Minibinder variants against an HxlR-type helix-turn-helix protein

The target is an HxlR-type helix-turn-helix protein from Bacteroidota, or possibly one domain of it.

Target sequence: MRKDNSTNAFNEKQINDSCGMAYSLSIIGGRWKPAILCRLLYGKMRYSDLKKSIANISERMLVAQLRELESEQVVRRIVHPVVPPRVEYELTELGLTMKQMLKAMSEWGNMHRNKVQGTESQIPVDTCI

Starting binder: SLSQAGIDRLMDAAVDATEAVLRQMARRAGGDGASDAEVDRAHNALEYVLYRIERSKGDLSDDDFRAILRDYLSDDDIDLFIRVLRAA

In silico complex, binder last:
């Protein structure tokens, strides 16, 4: 558990006072959050489907990432009115405003990978588009 | 009621317990891992547990956890969940 509050609070304040790019990355940065957000662009997903769609993410990591994205109000958990309750995840209205940005990031990433790795990239990649 | 740090520790322990249950489910499946339905059921159970921990500020007995989990997990998986939850 990472609870050095004085160090984390100081770093968070510096990012929040910085440029919009740095602030945006503080919310959606890292390997996992953009991938999660890109999957949810296409509609709500069950947890198991989301987990399978993101190569190599652990249960602990996905739970933690989803909780953080909920706290930033870009993802919400949908509780279905059944017994027992079933849960899905979707982008909020605020989260959907990231659509063009996420698509542009994915397109640039695909272009860079093709130019740098060329035809040697045989690994299936997560689709965002 | 627990302090916020105590609530956070209990929620972390619930995630650990869920991972343990998923590993037990996978062992029963013989190498294919837990099914999509089992993964969803375990995750849904975890989310309900986390909600109940937050709402009660961690004031939940083992019987409370059993009642929460009964609709999601088998008795053996509930036993494992509670053992891991309380070992943390």
């Amino acid at each position: 558990m990472r609870k050095d509050n004085s160090t984390n609070a100081f770093n968070e304040k510096q990012i929040n006072d910085s440029c919009g790019m740095a602030y945006s990355l503080s919310i959606i940065g890292g390997r996992w959050k953009p991938a999660i957000l890109c999957r949810l662009l296409y509609g709500k997903m069950r947890y198991s489907d989301l987990k399978k769609s993101i190569a190599n993410i652990s249960e602990r990591m996905l739970v933690a990432q989803l909780r953080e994205l909920e706290s930033e109000q870009v993802v919400r958990r949908i509780v279905h009115p059944v017994v027992p309750p079933r849960v899905e995840y979707e982008l909020t209205e605020l989260g959907l405003t990231m659509k063009q940005m996420l698509k542009a990031m994915s397109e640039w990433g695909n272009m860079h990978r093709n130019k740098v790795q060329g035809t040697e990239s045989q690994i299936p990649v997560d689709t965002c588009i | 009621s627990l302090s916020q740090a105590g609530i956070d520790r209990l929620m972390d322990a619930a995630v650990d317990a869920t991972e343990a249950v998923l590993r037990q489910m996978a062992r029963r499946a013989g190498g294919d891992g837990a099914s999509d339905a089992e993964v969803d059921r375990a995750h849904n159970a975890l989310e309900y547990v986390l909600y109940r921990i937050e709402r009660s500020k961690g004031d939940l007995s083992d019987d409370d956890f059993r009642a929460i989990l009964r609709d999601y997990l088998s008795d053996d998986d509930i036993d494992l969940f509670i053992r891991v939850l309380r070992a943390a």

All structures and binding outcomes here are computed predictions rather than measurements.

Design 1 applies V39L/H43N/L46A to the starting binder's second helix. Val39 rests against target Tyr47 and Ser48, His43 touches target Tyr47 and hydrogen-bonds to Tyr89, and Leu46 meets target Val63. The variant underperforms in silico, so the start remains the working design. No reliable complex emerges, leaving the responsible change unclear.

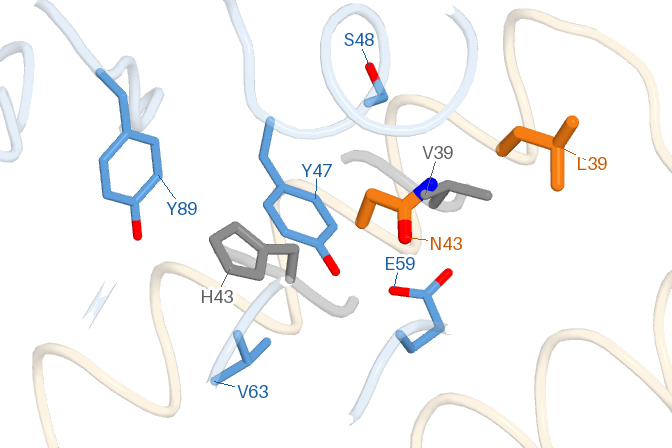
H43N and V39L near target Tyr47, Ser48 and Tyr89, with old side chains gray, new ones orange and target residues blue. Here and below, any dashes link polar atoms that lie close in one sampled model; only those that persist from model to model count as bonds in the text.

Design 2 makes E19L/E54D/Y72F, one change in each of three helices. Glu19 hydrogen-bonds to the backbone of target Arg60, Glu54 has no lasting partner, and Tyr72 touches target Pro84. This is a better predicted binder and becomes the working design. Leu19 lies against target Glu59, Asp54 grazes target Arg77, and Phe72 covers target Pro84 and Pro85. The binder shifts, bringing its Asp8 and Met11 to target Arg67 and its Val15 to target Val63. Removing an acid near target Glu59 may help, though no change is isolated.

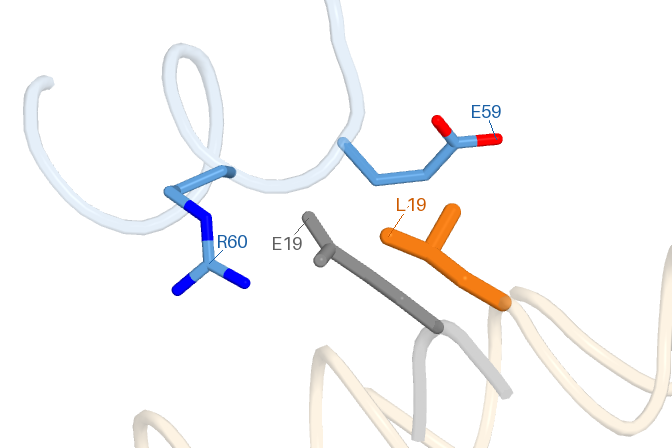
E19L beside target Glu59 and Arg60.

Design 3 introduces D8H/L22K in the first helix, where Asp8 forms a salt bridge with target Arg67 and Leu22 brushes target Glu59. It underperforms the working design in silico. Lys22 pairs with target Glu59, but His8 hardly reaches target Arg67, so the new salt bridge may not repay the lost one.

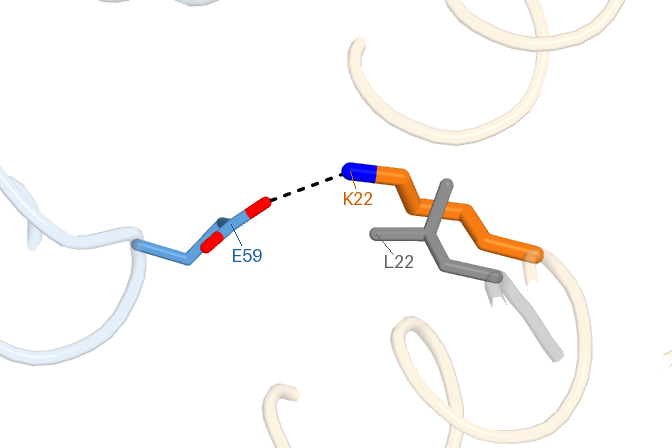
L22K beside target Glu59.

Design 4 carries D8E/E47Q. Asp8 pairs with target Arg67, while Glu47, in the second helix, bridges to target Arg77, hydrogen-bonds to Tyr89 and lies against Tyr47 and Val87. The result is a poorer predicted binder. In a shifted pose, Glu8 has no steady partner and Gln47 hydrogen-bonds to target Arg77. Both changes look conservative, yet each removes a salt bridge, which probably explains the decline.

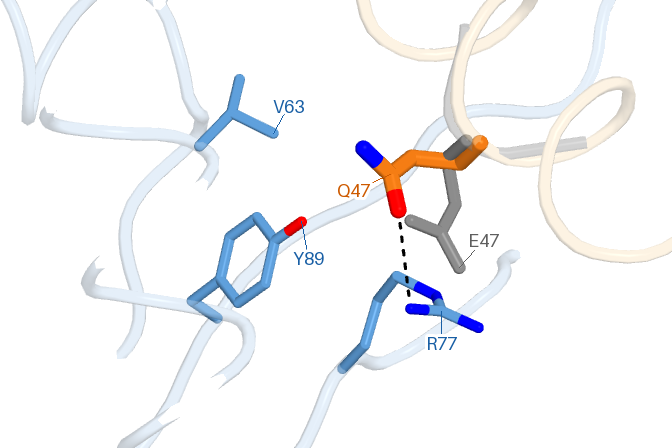
E47Q near target Val63, Arg77 and Tyr89, with the old binder overlaid on the new pose.

Design 5 combines H43L/N44Q/F72Y. His43 hydrogen-bonds to target Glu59 amid Tyr47, Ser48 and Lys51, Asn44 bonds to target Ser48, and Phe72 covers the target's loop prolines, Pro84 and Pro85. In silico it underperforms by a wide margin and cannot be placed reliably. Leucine's inability to replace the histidine's hydrogen bond is one possible cause.

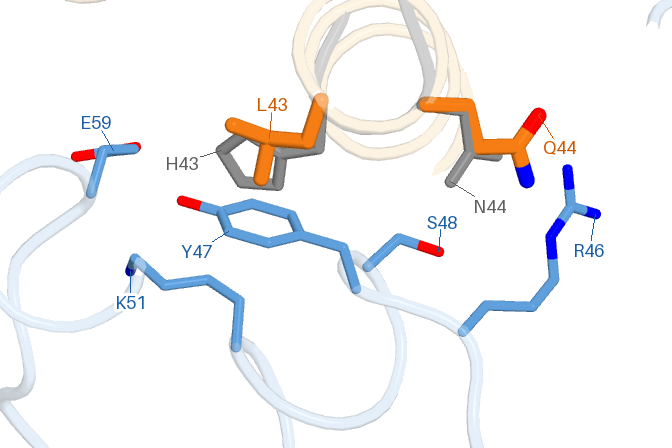
H43L and N44Q overlaid on the earlier pose, near target Tyr47, Ser48 and Glu59.

Design 6 makes M11V/Y51D. Met11, in the first helix, touches target Arg67, and Tyr51, in the second, lies on the target strand residues Arg77 and Val79. It strongly outperforms in silico and becomes the working design. Both new residues keep those contacts, and Asp51 adds a salt bridge to target Arg77. Binder Asp40 gains bonds to target Arg46 and Ser48, and binder His43 to Ser48, although binder Asp8 loses its bridge. The new acid beside target Arg77 plausibly helps, but its share cannot be separated from that of Val11.

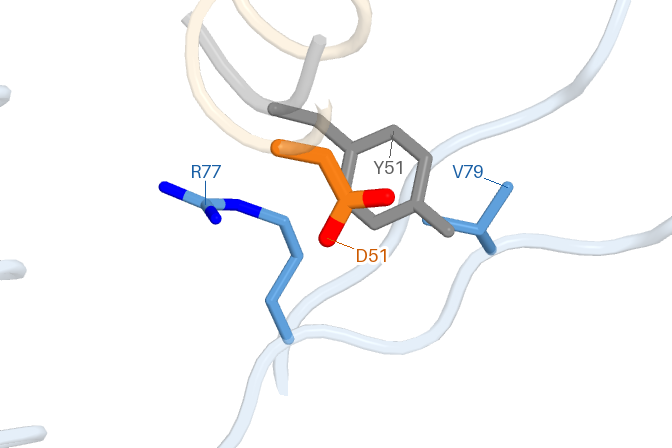
Y51D beside target Arg77 and Val79.

Design 7 applies H43L/D51Y. His43 now hydrogen-bonds to target Ser48 and Glu59, and Asp51 pairs with target Arg77. A far poorer predicted binder results, without a dependable pose. Neither replacement can reproduce those interactions, so two polar anchors are probably lost together.

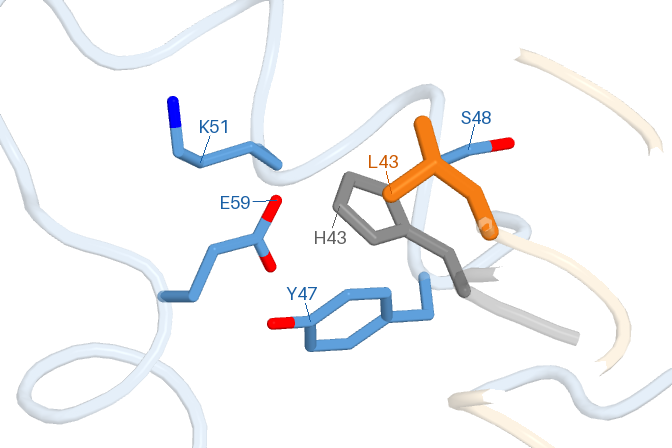
H43L among target Tyr47, Ser48, Lys51 and Glu59.

Design 8 introduces I7Y/D16W/E47F. Ile7 grazes target Arg67, Asp16 pairs with target Arg60, and Glu47 holds target Arg77 and Tyr89. The variant underperforms heavily in silico. Tyr7 hydrogen-bonds to target Arg67, Trp16 finds no steady partner, and Phe47 leans on target Arg67, Arg77 and Tyr89. These aromatic contacts seem a poor exchange for two salt bridges on so basic a surface.

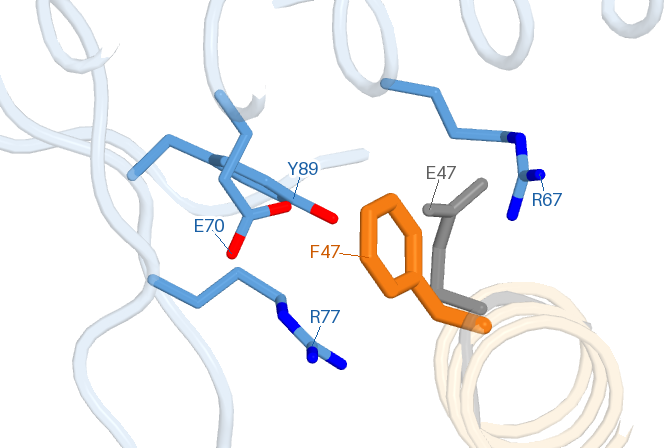
E47F near target Arg67, Arg77 and Tyr89, with the old binder overlaid on the new pose.

Design 9 carries D54W/F72Y. In the working design, Asp54 bridges target Arg67 and Arg77, and Phe72 covers the target prolines. It is a much poorer predicted binder. Trp54 makes no lasting contact, whereas Tyr72 keeps both prolines and adds a hydrogen bond to the backbone of target Pro85. Binder Val11 and Val15 also lose contacts. The missing acid is the likelier cause, though neither change is tested alone.

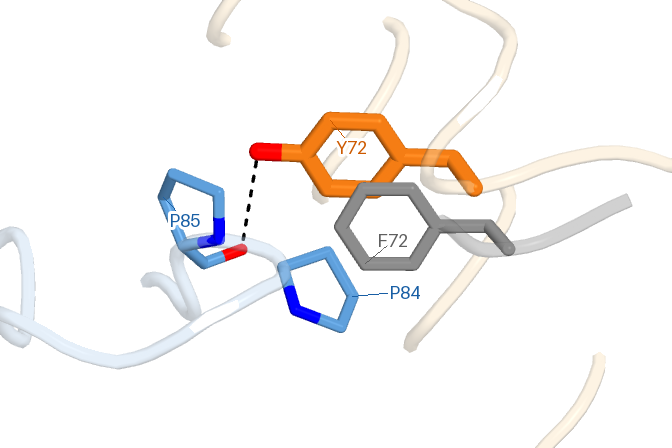
F72Y beside target Pro84 and Pro85.

Design 10 makes E47F/Y48Q. Glu47 bonds to target Arg77 and Tyr89, and its neighbor Tyr48 spreads over target Val79, Pro85 and Val87. In silico, the pair underperforms badly. Phe47 contacts target Val63, Arg67 and Arg77, while Gln48 only skims Arg77. The design probably suffers from losing both a charge pair and the cover over a nonpolar patch.

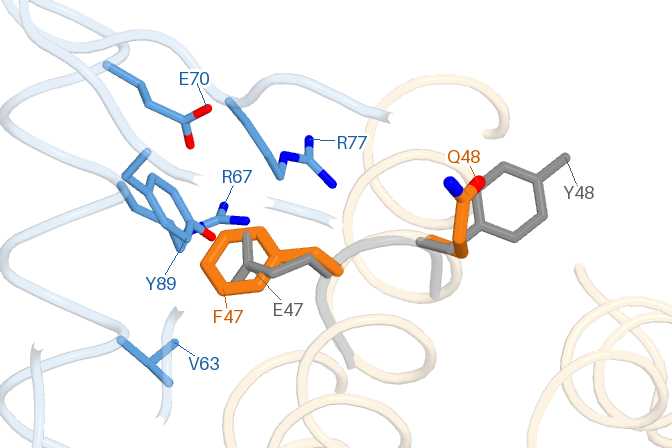
E47F and Y48Q near target Val63, Arg67 and Arg77, with the old binder overlaid on the new pose.

Design 11, E47F/D51Y, replaces two acids that each pair with target Arg77. It is a far poorer predicted binder than the working design. Phe47 still touches that arginine, but Tyr51 has no stable contact. This suggests that target Arg77 favors negative charge over aromatic bulk.

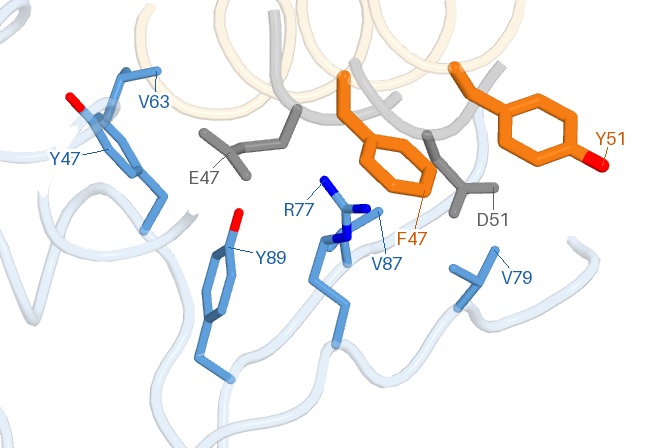
E47F and D51Y near target Arg77, Val79, Val87 and Tyr89.

Design 12 combines N44A/D51A/F72L. Asn44 hydrogen-bonds to the backbone of target Val87, Asp51 pairs with target Arg77, and Phe72 spans both target prolines. The variant greatly underperforms in silico. The binder moves, with Ala44 and Leu72 touching target Pro85 and Ala51 disengaged. Each smaller side chain gives up an interaction, and the losses may add up.

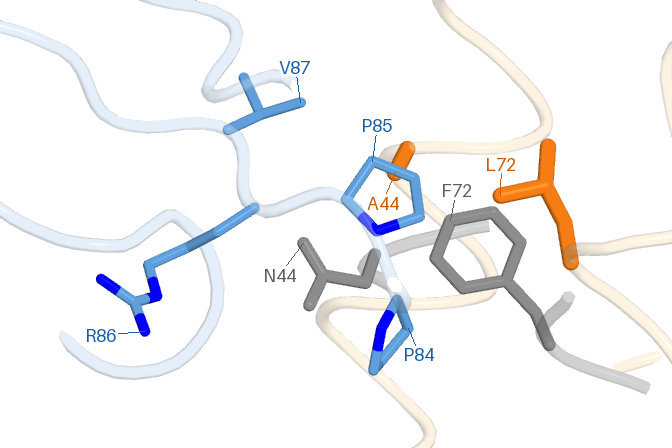
N44A and F72L along target Pro84, Pro85, Arg86 and Val87.

Design 13 applies D40S/N44D/F72H. Asp40 bridges target Arg46 and Lys52 and hydrogen-bonds to Ser48, Asn44 holds the target Val87 backbone, and Phe72 sits on the prolines. This gives a much poorer predicted binder whose placement is uncertain. Serine lacks the charge for those bridges, and aspartate cannot donate a hydrogen bond as asparagine can, so either could contribute.

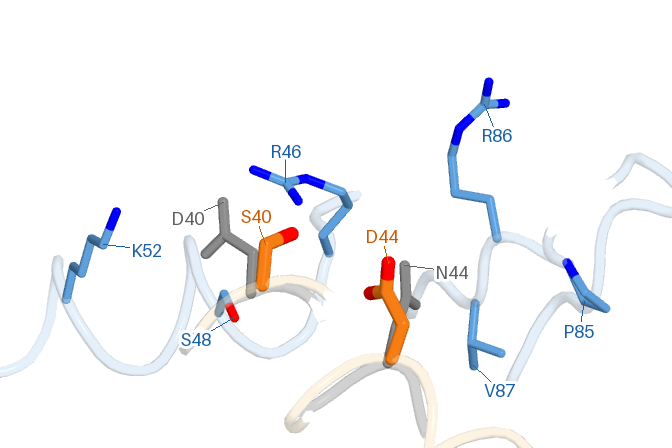
D40S and N44D overlaid on the earlier pose, near target Arg46, Ser48, Lys52 and Val87.

Design 14 introduces D36N/E47H/D54S along the second helix. Asp36 only brushes target Lys52, Glu47 bonds to target Arg77 and Tyr89, and Asp54 pairs with target Arg67 and Arg77. It underperforms severely in silico, with no trustworthy complex. Removing two acids around target Arg77 likely matters more than altering the peripheral Asp36.

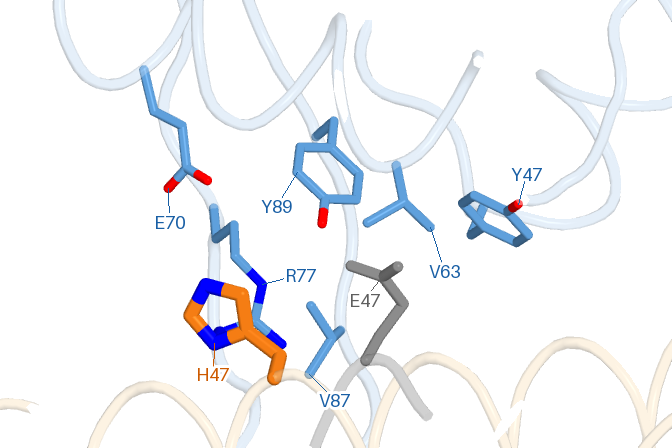
E47H near target Tyr47, Arg77, Val87 and Tyr89.

Design 15 carries D12K/E47F/D71V. Asp12 pairs with target Arg60, Glu47 with target Arg77, and Asp71, in the third helix, touches target Pro84. The outcome is a far poorer predicted binder. Lys12 has no steady partner, Phe47 meets target Arg77 through packing and a backbone hydrogen bond, and Val71 keeps the proline contact. The lost salt bridges, perhaps with repulsion between Lys12 and target Arg60, offer a likely explanation.

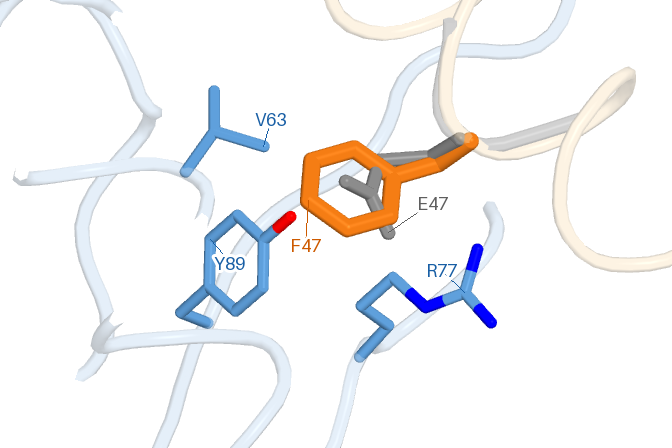
E47F near target Val63, Arg77 and Tyr89, with the old binder overlaid on the new pose.

Design 16 makes L19K/H43D/N44R. Leu19 touches target Glu59, His43 hydrogen-bonds to that glutamate and target Ser48, and Asn44 bonds to the target Val87 backbone. It underperforms sharply in silico and yields no reliable arrangement. Asp43 might repel target Glu59, and Arg44 would bring positive charge toward an already basic surface.

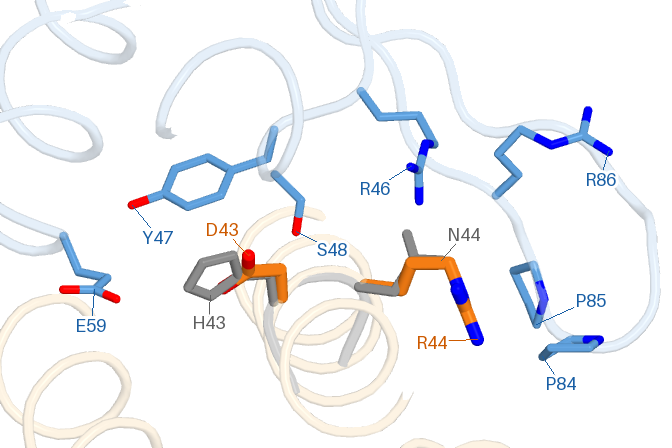
H43D and N44R overlaid on the earlier pose, near target Arg46, Ser48, Glu59 and Arg86.

Design 17 combines H43L/D51H. His43 links target Ser48 and Glu59, while Asp51 contacts target Arg77 and Val79. This is a much poorer predicted binder, and its contacts cannot be assigned with confidence. Every design that replaces binder His43 lacks a dependable pose, suggesting that it helps seat the binder, although it is never changed alone.

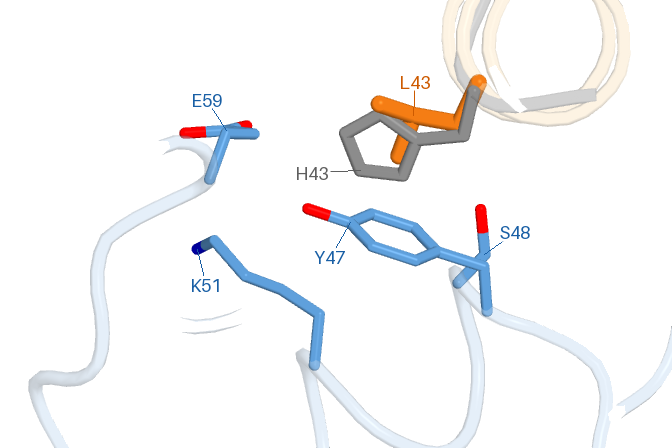
H43L overlaid on the earlier pose, among target Tyr47, Ser48, Lys51 and Glu59.

Design 6 is the best overall. It carries M11V/E19L/Y51D/E54D/Y72F, has a confidently modelled interface and is a far better predicted binder than the start.

Final binder: SLSQAGIDRLVDAAVDATLAVLRQMARRAGGDGASDAEVDRAHNALEYVLDRIDRSKGDLSDDDFRAILRDFLSDDDIDLFIRVLRAA

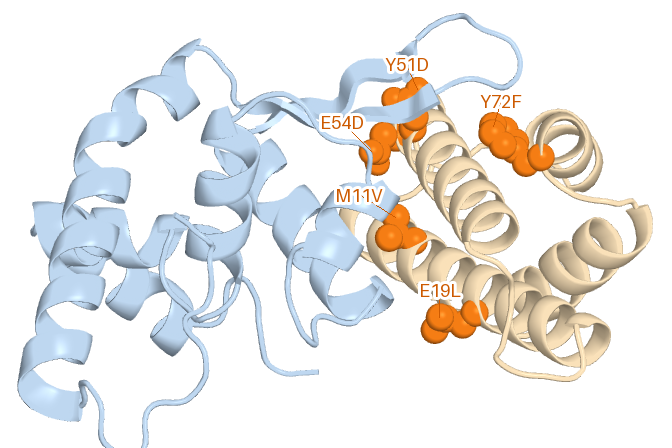
The final complex, with the target pale blue, the binder pale orange and side chains that differ from the start as orange spheres.

The predictions favor a binder whose second helix presents acids to the target's basic residues: Asp40 to target Arg46 and Lys52, and Glu47, Asp51 and Asp54 around target Arg77, with Asp54 also reaching target Arg67. Between them, they favor hydrogen bonds from His43 to target Ser48 and Glu59, and from Asn44 to the target Val87 backbone. On the first helix, Asp12 and Asp16 complement target Arg60.

Nonpolar side chains complete the modelled interface. Binder Val11 and Leu19 meet target Arg67 and Glu59 respectively, binder Val15 and Leu50 cover target Val63, and the rings of binder Tyr48 and Phe72 lie over the target's strand valines and loop prolines. Because changes always come in groups, these individual roles are inferences. The predictions disfavor trading the interface acids for aromatic, neutral or positive residues, replacing His43 or Asn44, and shrinking the rings at binder positions 48 and 72.